# Shaping a minibinder against shikimate kinase

Start with a tyrosine. It sits on a helix of shikimate kinase from Candidatus Portiera aleyrodidarum, offering a ring to pack against and a hydroxyl for hydrogen bonding. Our 74-residue minibinder is built against the surface around it.

Target sequence: MLYKNIILIGPMLSGKSTIGKNLSKIFNCNFYDIDNEIEKICGCKIYEIFLLEGEKSFRKRENKIIKDFYKKNGVIISTGGGSIIKFKNRKLLKNNNILIYLYTSVSYQIKRLDKIFNNRPLLKCYNYKKKLNKIFKIREPIYHYIADIIINTEKKIELIIKEIKKRIKFIENN

Starting binder: MKKKTLKKIVRIMFNLLAKQVGSKEDEKEFRESIKEYKKNGRSLKALVKVAREIKSPRLKKAFHILMKLFFVDV

Co-folded model of the target and the binder:
């Protein structure tokens, strides 16, 4: 049983949703993905909001959902990778919650993308690695500073879950 | 977004999606998706419509990942 919320932060392809669902079964509690919750309210996919209304519209909706969800008790919440840029969101997420940064390097993100698309050089031609590096440089220091727990996700999920359980038990005993 | 930039991104996306075609049914749906995108003016709205209407789970998953990679800074 959880007394605080567990908040999963980290970049795309860090396994937030898969890890969150596993943890919710272990702790017998609800799992919420903030991006999915935004989609439910809007009746459309996240990329529809970005493409048709712009990033500012998405960030406004994101902040509103976080305001509604930080009040919950004993649940697991996955947030979008950019949710921590806005200071107001950081304050809400840190308020009596356990923040877990699911660390994933840019090179590992690229490996996971390459597996999906059979290592096609077209992704390299678009120079997507440069985009991911830029995002990492901006966001990683923030993830690092606000997190209570930092977990390397570049291993089997069973090991990730075991480590998270151990780290949460340690925080609860101290 | 500039129309030239959108054109380049969509070309790359369709080339990557082509590698996710695993069956004749997927190939047929993929080709129809390209036709529908062009028929609807090669716009952002046309691209979103194609992404929404793809039925193949494999193509749909790949398309959604690519939409997020190229158009979303989540």
């Amino acid at each position: 049983m959880l007394y605080k919320n567990i908040i999963l932060i980290g970049p795309m392809l860090s396994g937030k949703s898969t890890i969150g669902k596993n943890l919710s079964k272990i702790f017998n509690c609800n799992f919420y993905d903030i991006d999915n919750e935004i989609e439910k309210i809007c009746g459309c996919k996240i990329y529809e909001i970005f493409l048709l209304e712009g990033e500012k519209s998405f960030r406004k909706r994101e902040n509103k959902i976080i305001k509604d969800f930080y009040k919950k008790n004993g649940v697991i919440i996955s947030t979008g990778g950019g949710s921590i840029i806005k200071f107001k969101n950081r304050k809400l997420l840190k308020n009596n919650n356990i923040l877990i940064y699911l660390y994933t390097s840019v090179s590992y993100q690229i490996k996971r993308l390459d597996k999906i698309f059979n290592n096609r050089p077209l992704l390299k031609c678009y120079n997507y690695k440069k985009k991911l590096n830029k995002i990492f440089k901006i966001r990683e220091p923030i993830y690092h500073y606000i997190a209570d727990i930092i977990i390397n996700t570049e291993k089997k999920i069973e090991l990730i879950i075991k480590e998270i359980k151990k780290r949460i038990k340690f925080i609860e005993n101290n | 977004m500039k129309k030239k930039t959108l054109k380049k991104i969509v070309r790359i996306m369709f080339n990557l999606l082509a590698k996710q075609v695993g069956s004749k049914e997927d190939e047929k749906e993929f080709r129809e998706s390209i036709k529908e995108y062009k028929k609807n003016g090669r716009s952002l709205k046309a691209l979103v419509k194609v992404a929404r209407e793809i039925k193949s789970p494999r193509l749909k998953k790949a398309f959604h990942i690519l939409m997020k990679l190229f158009f979303v800074d989540v």

Every structure and binding outcome here is a computational prediction, and none comes from an assay.

That tyrosine is the target's Y47, near F50 and L51. The site also includes target F117, Y126 and Y128, and charged residues such as E48, E55 and R120. Each step makes substitutions in the binder and is compared with the current lead, the best design so far.

## 1. D26E/I65T

Binder D26, in helix 2, has no steady contact, while I65, in helix 4, rests against target F117. The variant ranks about the same, so we keep the starting design. E26 still makes no steady contact and T65 still meets F117, suggesting that this contact tolerates a smaller, more polar side chain.

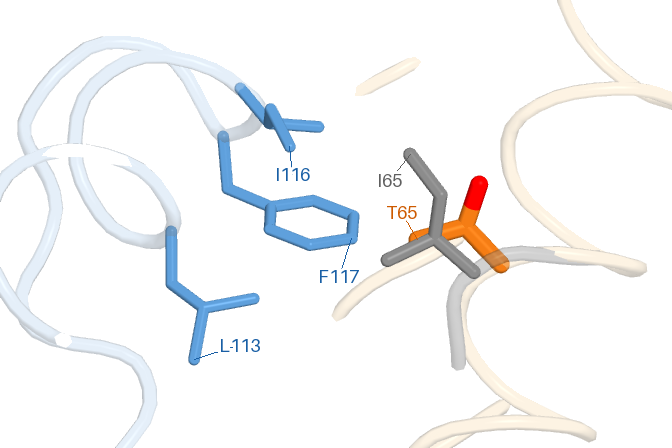
I65T beside target L113, I116 and F117, with the old side chain gray, the new one orange and target residues blue. Only one of the repeated predictions is pictured each time, with dashes for its possible hydrogen bonds; the description keeps to bonds found in a majority of the models.

## 2. L16K/R52M/F71L/D73N

Binder L16 touches target F117, R52 forms a salt bridge with target E48, and F71 lies against target L51. Binder D73 sits near the like-charged target E55 and makes a backbone hydrogen bond to target R59. The modelled interaction gets weaker, and we discard the set. No reliable pose emerges. Losing the salt bridge or placing lysine against an aromatic ring could be responsible, but we cannot separate them.

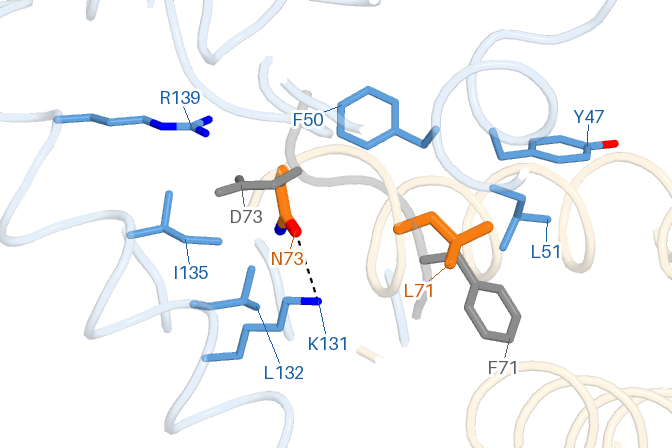
D73N and F71L, with target Y47, F50, L51, K131 and R139 among the residues drawn.

## 3. L69F

Binder L69, in helix 4, nestles among target M12, L113 and Y128, with backbone hydrogen bonds to Y128 and K131. The ranking is essentially unchanged, and leucine stays. Phenylalanine keeps the same packing partners and the K131 bond, though not the Y128 bond. This hydrophobic pocket apparently accepts a ring without rewarding it.

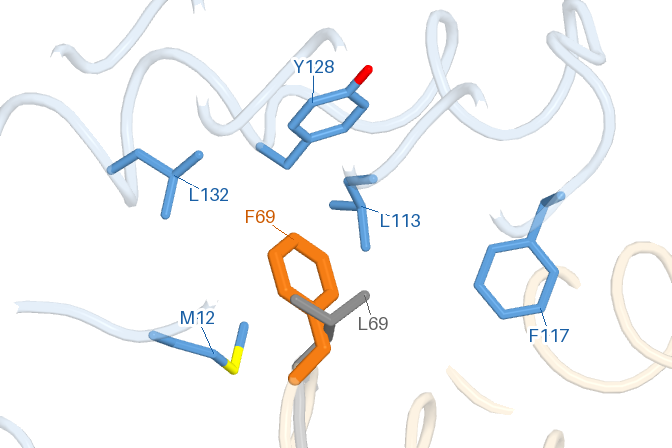
L69F among target M12, L113, F117, Y128 and L132.

## 4. I12A/L16V/L44Y/L66Q

These are all hydrophobic contacts: binder I12 meets target Y126, L16 and L66 meet target F117, and L44 meets target L51. This design ranks worse and is dropped. Its placement is too uncertain to read contacts from, but trimming side chains and adding polarity may strip away useful packing.

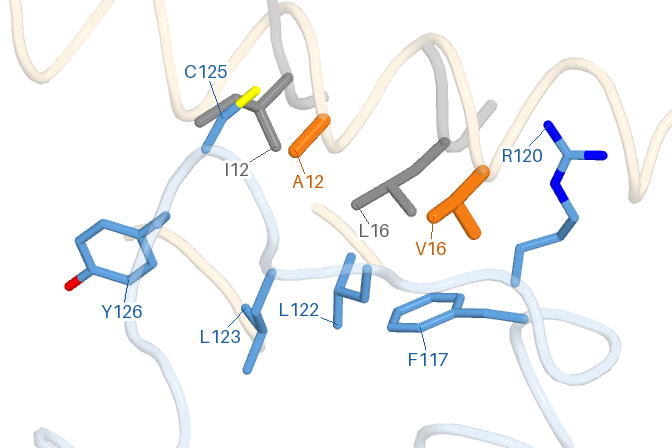
L16V and I12A near target F117, R120, L122, L123, C125 and Y126.

## 5. I12L/K19T/H64D/M67L

In helix 1, binder I12 touches target Y126, and K19 lies against target R120, positive beside positive. In helix 4, H64 and M67 contact target Y47, with H64 also hydrogen bonding to it and touching target K45. The modelled interaction gets stronger, and this becomes the current lead.

Binder L12 now reaches target L122 as well as Y126, and T19 meets R120 without the like charge. D64 and L67 both stay against Y47, although the hydrogen bond is gone. Less repulsion and broader packing are plausible reasons, but the credit belongs to the group.

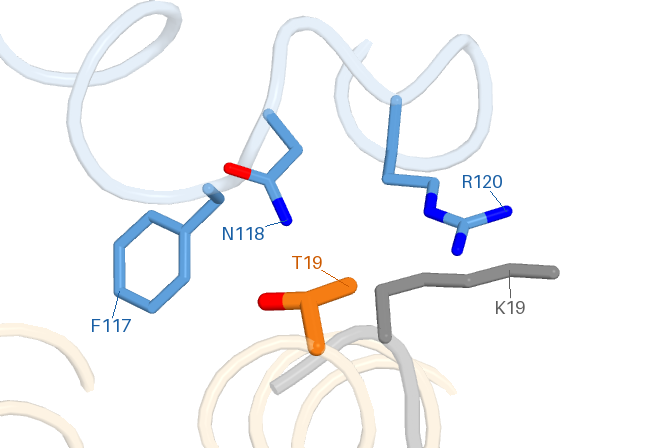
K19T beside target F117, N118 and R120.

## 6. A51L

Binder A51, in helix 3, sits against target Y47. With leucine there, the design ranks worse, so alanine remains. The leucine touches the same tyrosine and finds no new partner, while binder D73 comes near target E55. In this pose, the extra bulk may nudge the binder into a less favorable fit.

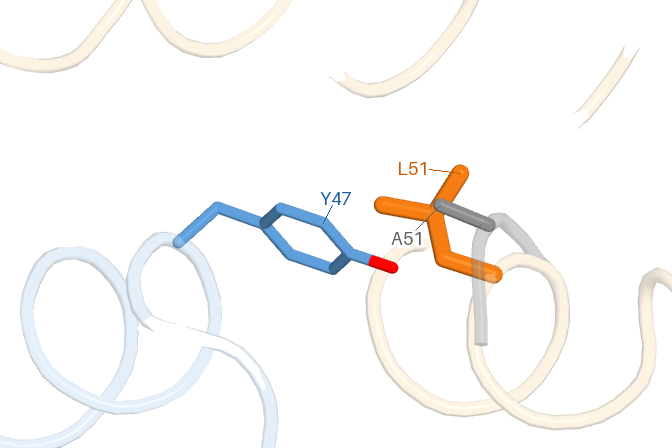
A51L next to target Y47.

## 7. A62S/D64E/L66F/L67R

All of these lie in helix 4, where binder A62 and L66 face target F117, and D64 and L67 face target Y47. The modelled interaction gets much weaker, and the current lead stands. There is no trustworthy pose to inspect, though a charged arginine may be a poor replacement for leucine against the tyrosine.

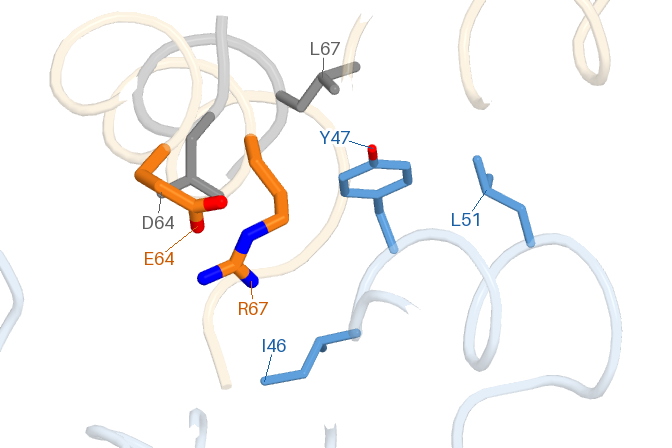
L67R and D64E near target I46, Y47 and L51.

## 8. L66F

Now we take one of those substitutions alone, at the binder leucine touching target F117. It ranks worse and is set aside. F66 still meets F117, but binder A62 loses that contact and binder L69 loses target L132, while D73 approaches target E55. The larger ring probably disturbs the packing around it.

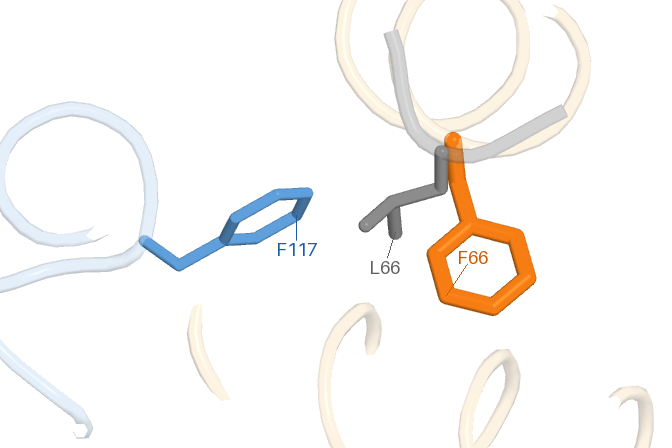
L66F against target F117.

## 9. T19Q/V72R

Binder T19 touches target R120. V72, in the binder's tail, lies against target Y47, F50 and L51, with a backbone hydrogen bond to K131. The ranking falls sharply, and neither substitution is kept.

Q19 still meets R120. R72 forms a salt bridge with target D35 and touches I46 and F50, but leaves Y47 and L51. Helix 1 also loses contacts with target F117 and Y126. The new charge pairing seemingly cannot repay the lost packing.

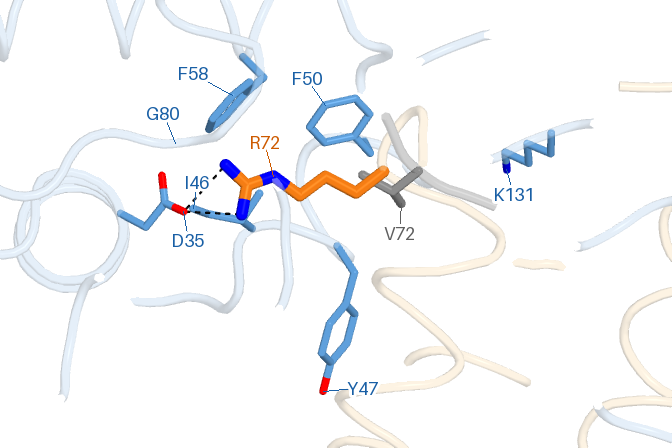
V72R with target D35, I46, Y47, F50, F58, G80 and K131.

## 10. A51V/D64L/L67Y/L69F

Binder A51, D64 and L67 surround target Y47, and L69 occupies the pocket by target M12. The result ranks far worse, leaving the current lead in place. Each new residue keeps its partners, but helix 3 loses contacts with target E48 and L52, and binder F71 loses target L51. Added bulk around Y47 may push these neighbors away.

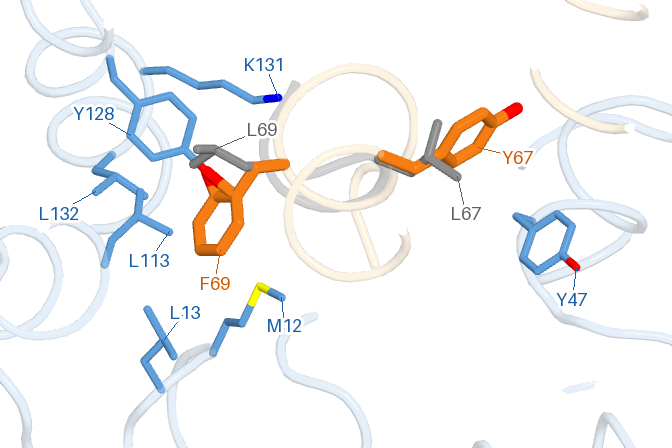
L69F and L67Y, with target M12, Y47, L113 and Y128 among the residues drawn.

## 11. L44P

Binder L44, near the start of helix 3, touches target L51. Proline makes the modelled interaction stronger, and we carry it forward. P44 keeps that contact. Binder V48 gains target L52, V72 gains target I46, and L69 regains its backbone bond to target Y128, while a few other contacts go. Proline suits a helix's first turn, so it may help seat helix 3.

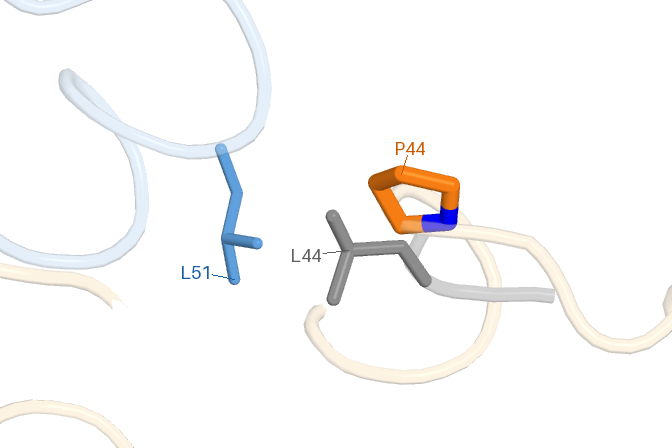
L44P beside target L51.

## 12. L69F

We revisit binder L69, still among target M12, L113 and Y128, on the new background. Again the ranking holds level, and we keep leucine. F69 has the same packing partners but lacks the backbone hydrogen bonds, so the ring seems to offer no net advantage.

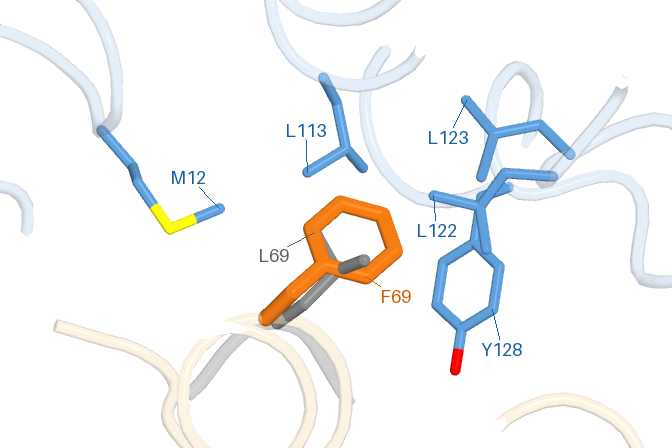
L69F among target M12, L113, L122, L123 and Y128.

## 13. A51L/V74Q

Binder A51 touches target Y47. The terminal V74 rests against target F50 and F58, with backbone hydrogen bonds to G81 and G82. This pair ranks better and becomes the current lead.

The pose shifts. Binder L51 stays on Y47, while Q74 meets target F50 and E55 and makes a backbone hydrogen bond to R59. Binder N15 and L16 gain target C125, and M1 reaches target L51. Glutamine may suit this polar edge, and the shift may accommodate the leucine that hurt in step 6. But the background also differs, and V74Q is never tried alone.

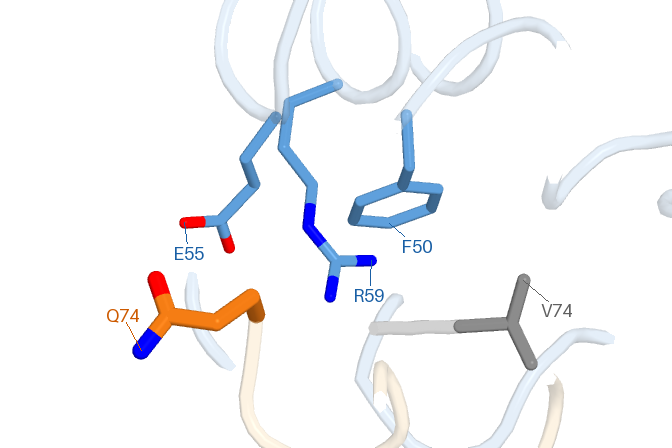
V74Q near target F50, E55 and R59, with the old binder laid onto the new pose.

## 14. M1W/L47F/I65M/L69V

Binder M1 and L47 touch target L51, I65 touches target F117, and L69 fills the pocket by target M12. The modelled interaction becomes far weaker, so the set is rejected. Binder W1 adds packing and a hydrogen bond at target F50, M65 adds target I116, and F47 and V69 keep their packing partners. Yet the pose moves, and helix 1 loses contacts with target C125 and Y126, which may outweigh those gains.

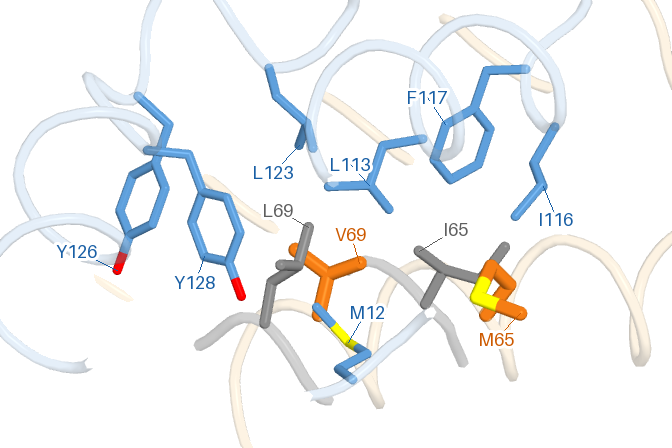
L69V and I65M, with target M12, L113, I116, F117 and Y128 among the residues drawn.

## 15. L51Q/L66A/L67V/K68N

Binder L51 and L67 flank target Y47, L66 now touches target Y126, and K68 only grazes target M12. This variant ranks much worse and is not retained. Binder Q51 hydrogen bonds to Y47, V67 still touches it, and N68 merely brushes it. A66 has no steady partner, and the shifted pose loses contacts with target C125. Reduced hydrophobic packing is a likely cost.

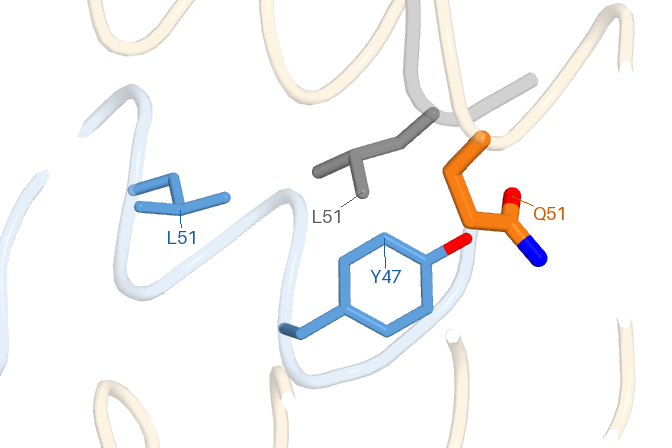
L51Q beside target Y47 and L51.

## What this target wants

The best design comes from step 13 and carries I12L/K19T/L44P/A51L/H64D/M67L/V74Q. It ranks far better than the start, with a confidently predicted interface.

Final binder: MKKKTLKKIVRLMFNLLATQVGSKEDEKEFRESIKEYKKNGRSPKALVKVLREIKSPRLKKAFDILLKLFFVDQ

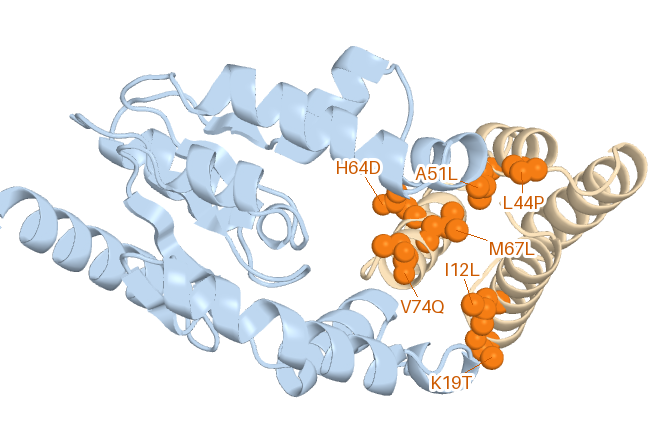
The final complex, with the target pale blue, the binder pale orange and side chains that differ from the start as orange spheres.

The predictions favor mostly hydrophobic packing across neighboring patches. Around target Y47 and L51, they favor aliphatic side chains at binder 47, 48, 51 and 67, alongside D64 and the aromatic F71. Leucine at 51 succeeds only in the later context. Around target F117, C125 and Y126, they favor leucines at binder 12, 16 and 66, with an uncharged residue at 19. The pocket by target M12 takes leucine or phenylalanine at binder 69.

Proline at binder 44 helps even as a lone substitution. The best design also keeps salt bridges from binder R52 to target E48 and from binder D73 to target K131, and ends in a polar glutamine.

The predictions disfavor phenylalanine at binder 66. Less certainly, because these substitutions come in groups, they disfavor arginine at 67 or 72, heavy crowding of target Y47, and shrinking the packing leucines. A new hydrogen bond or salt bridge seems worth little if the surrounding packing is lost.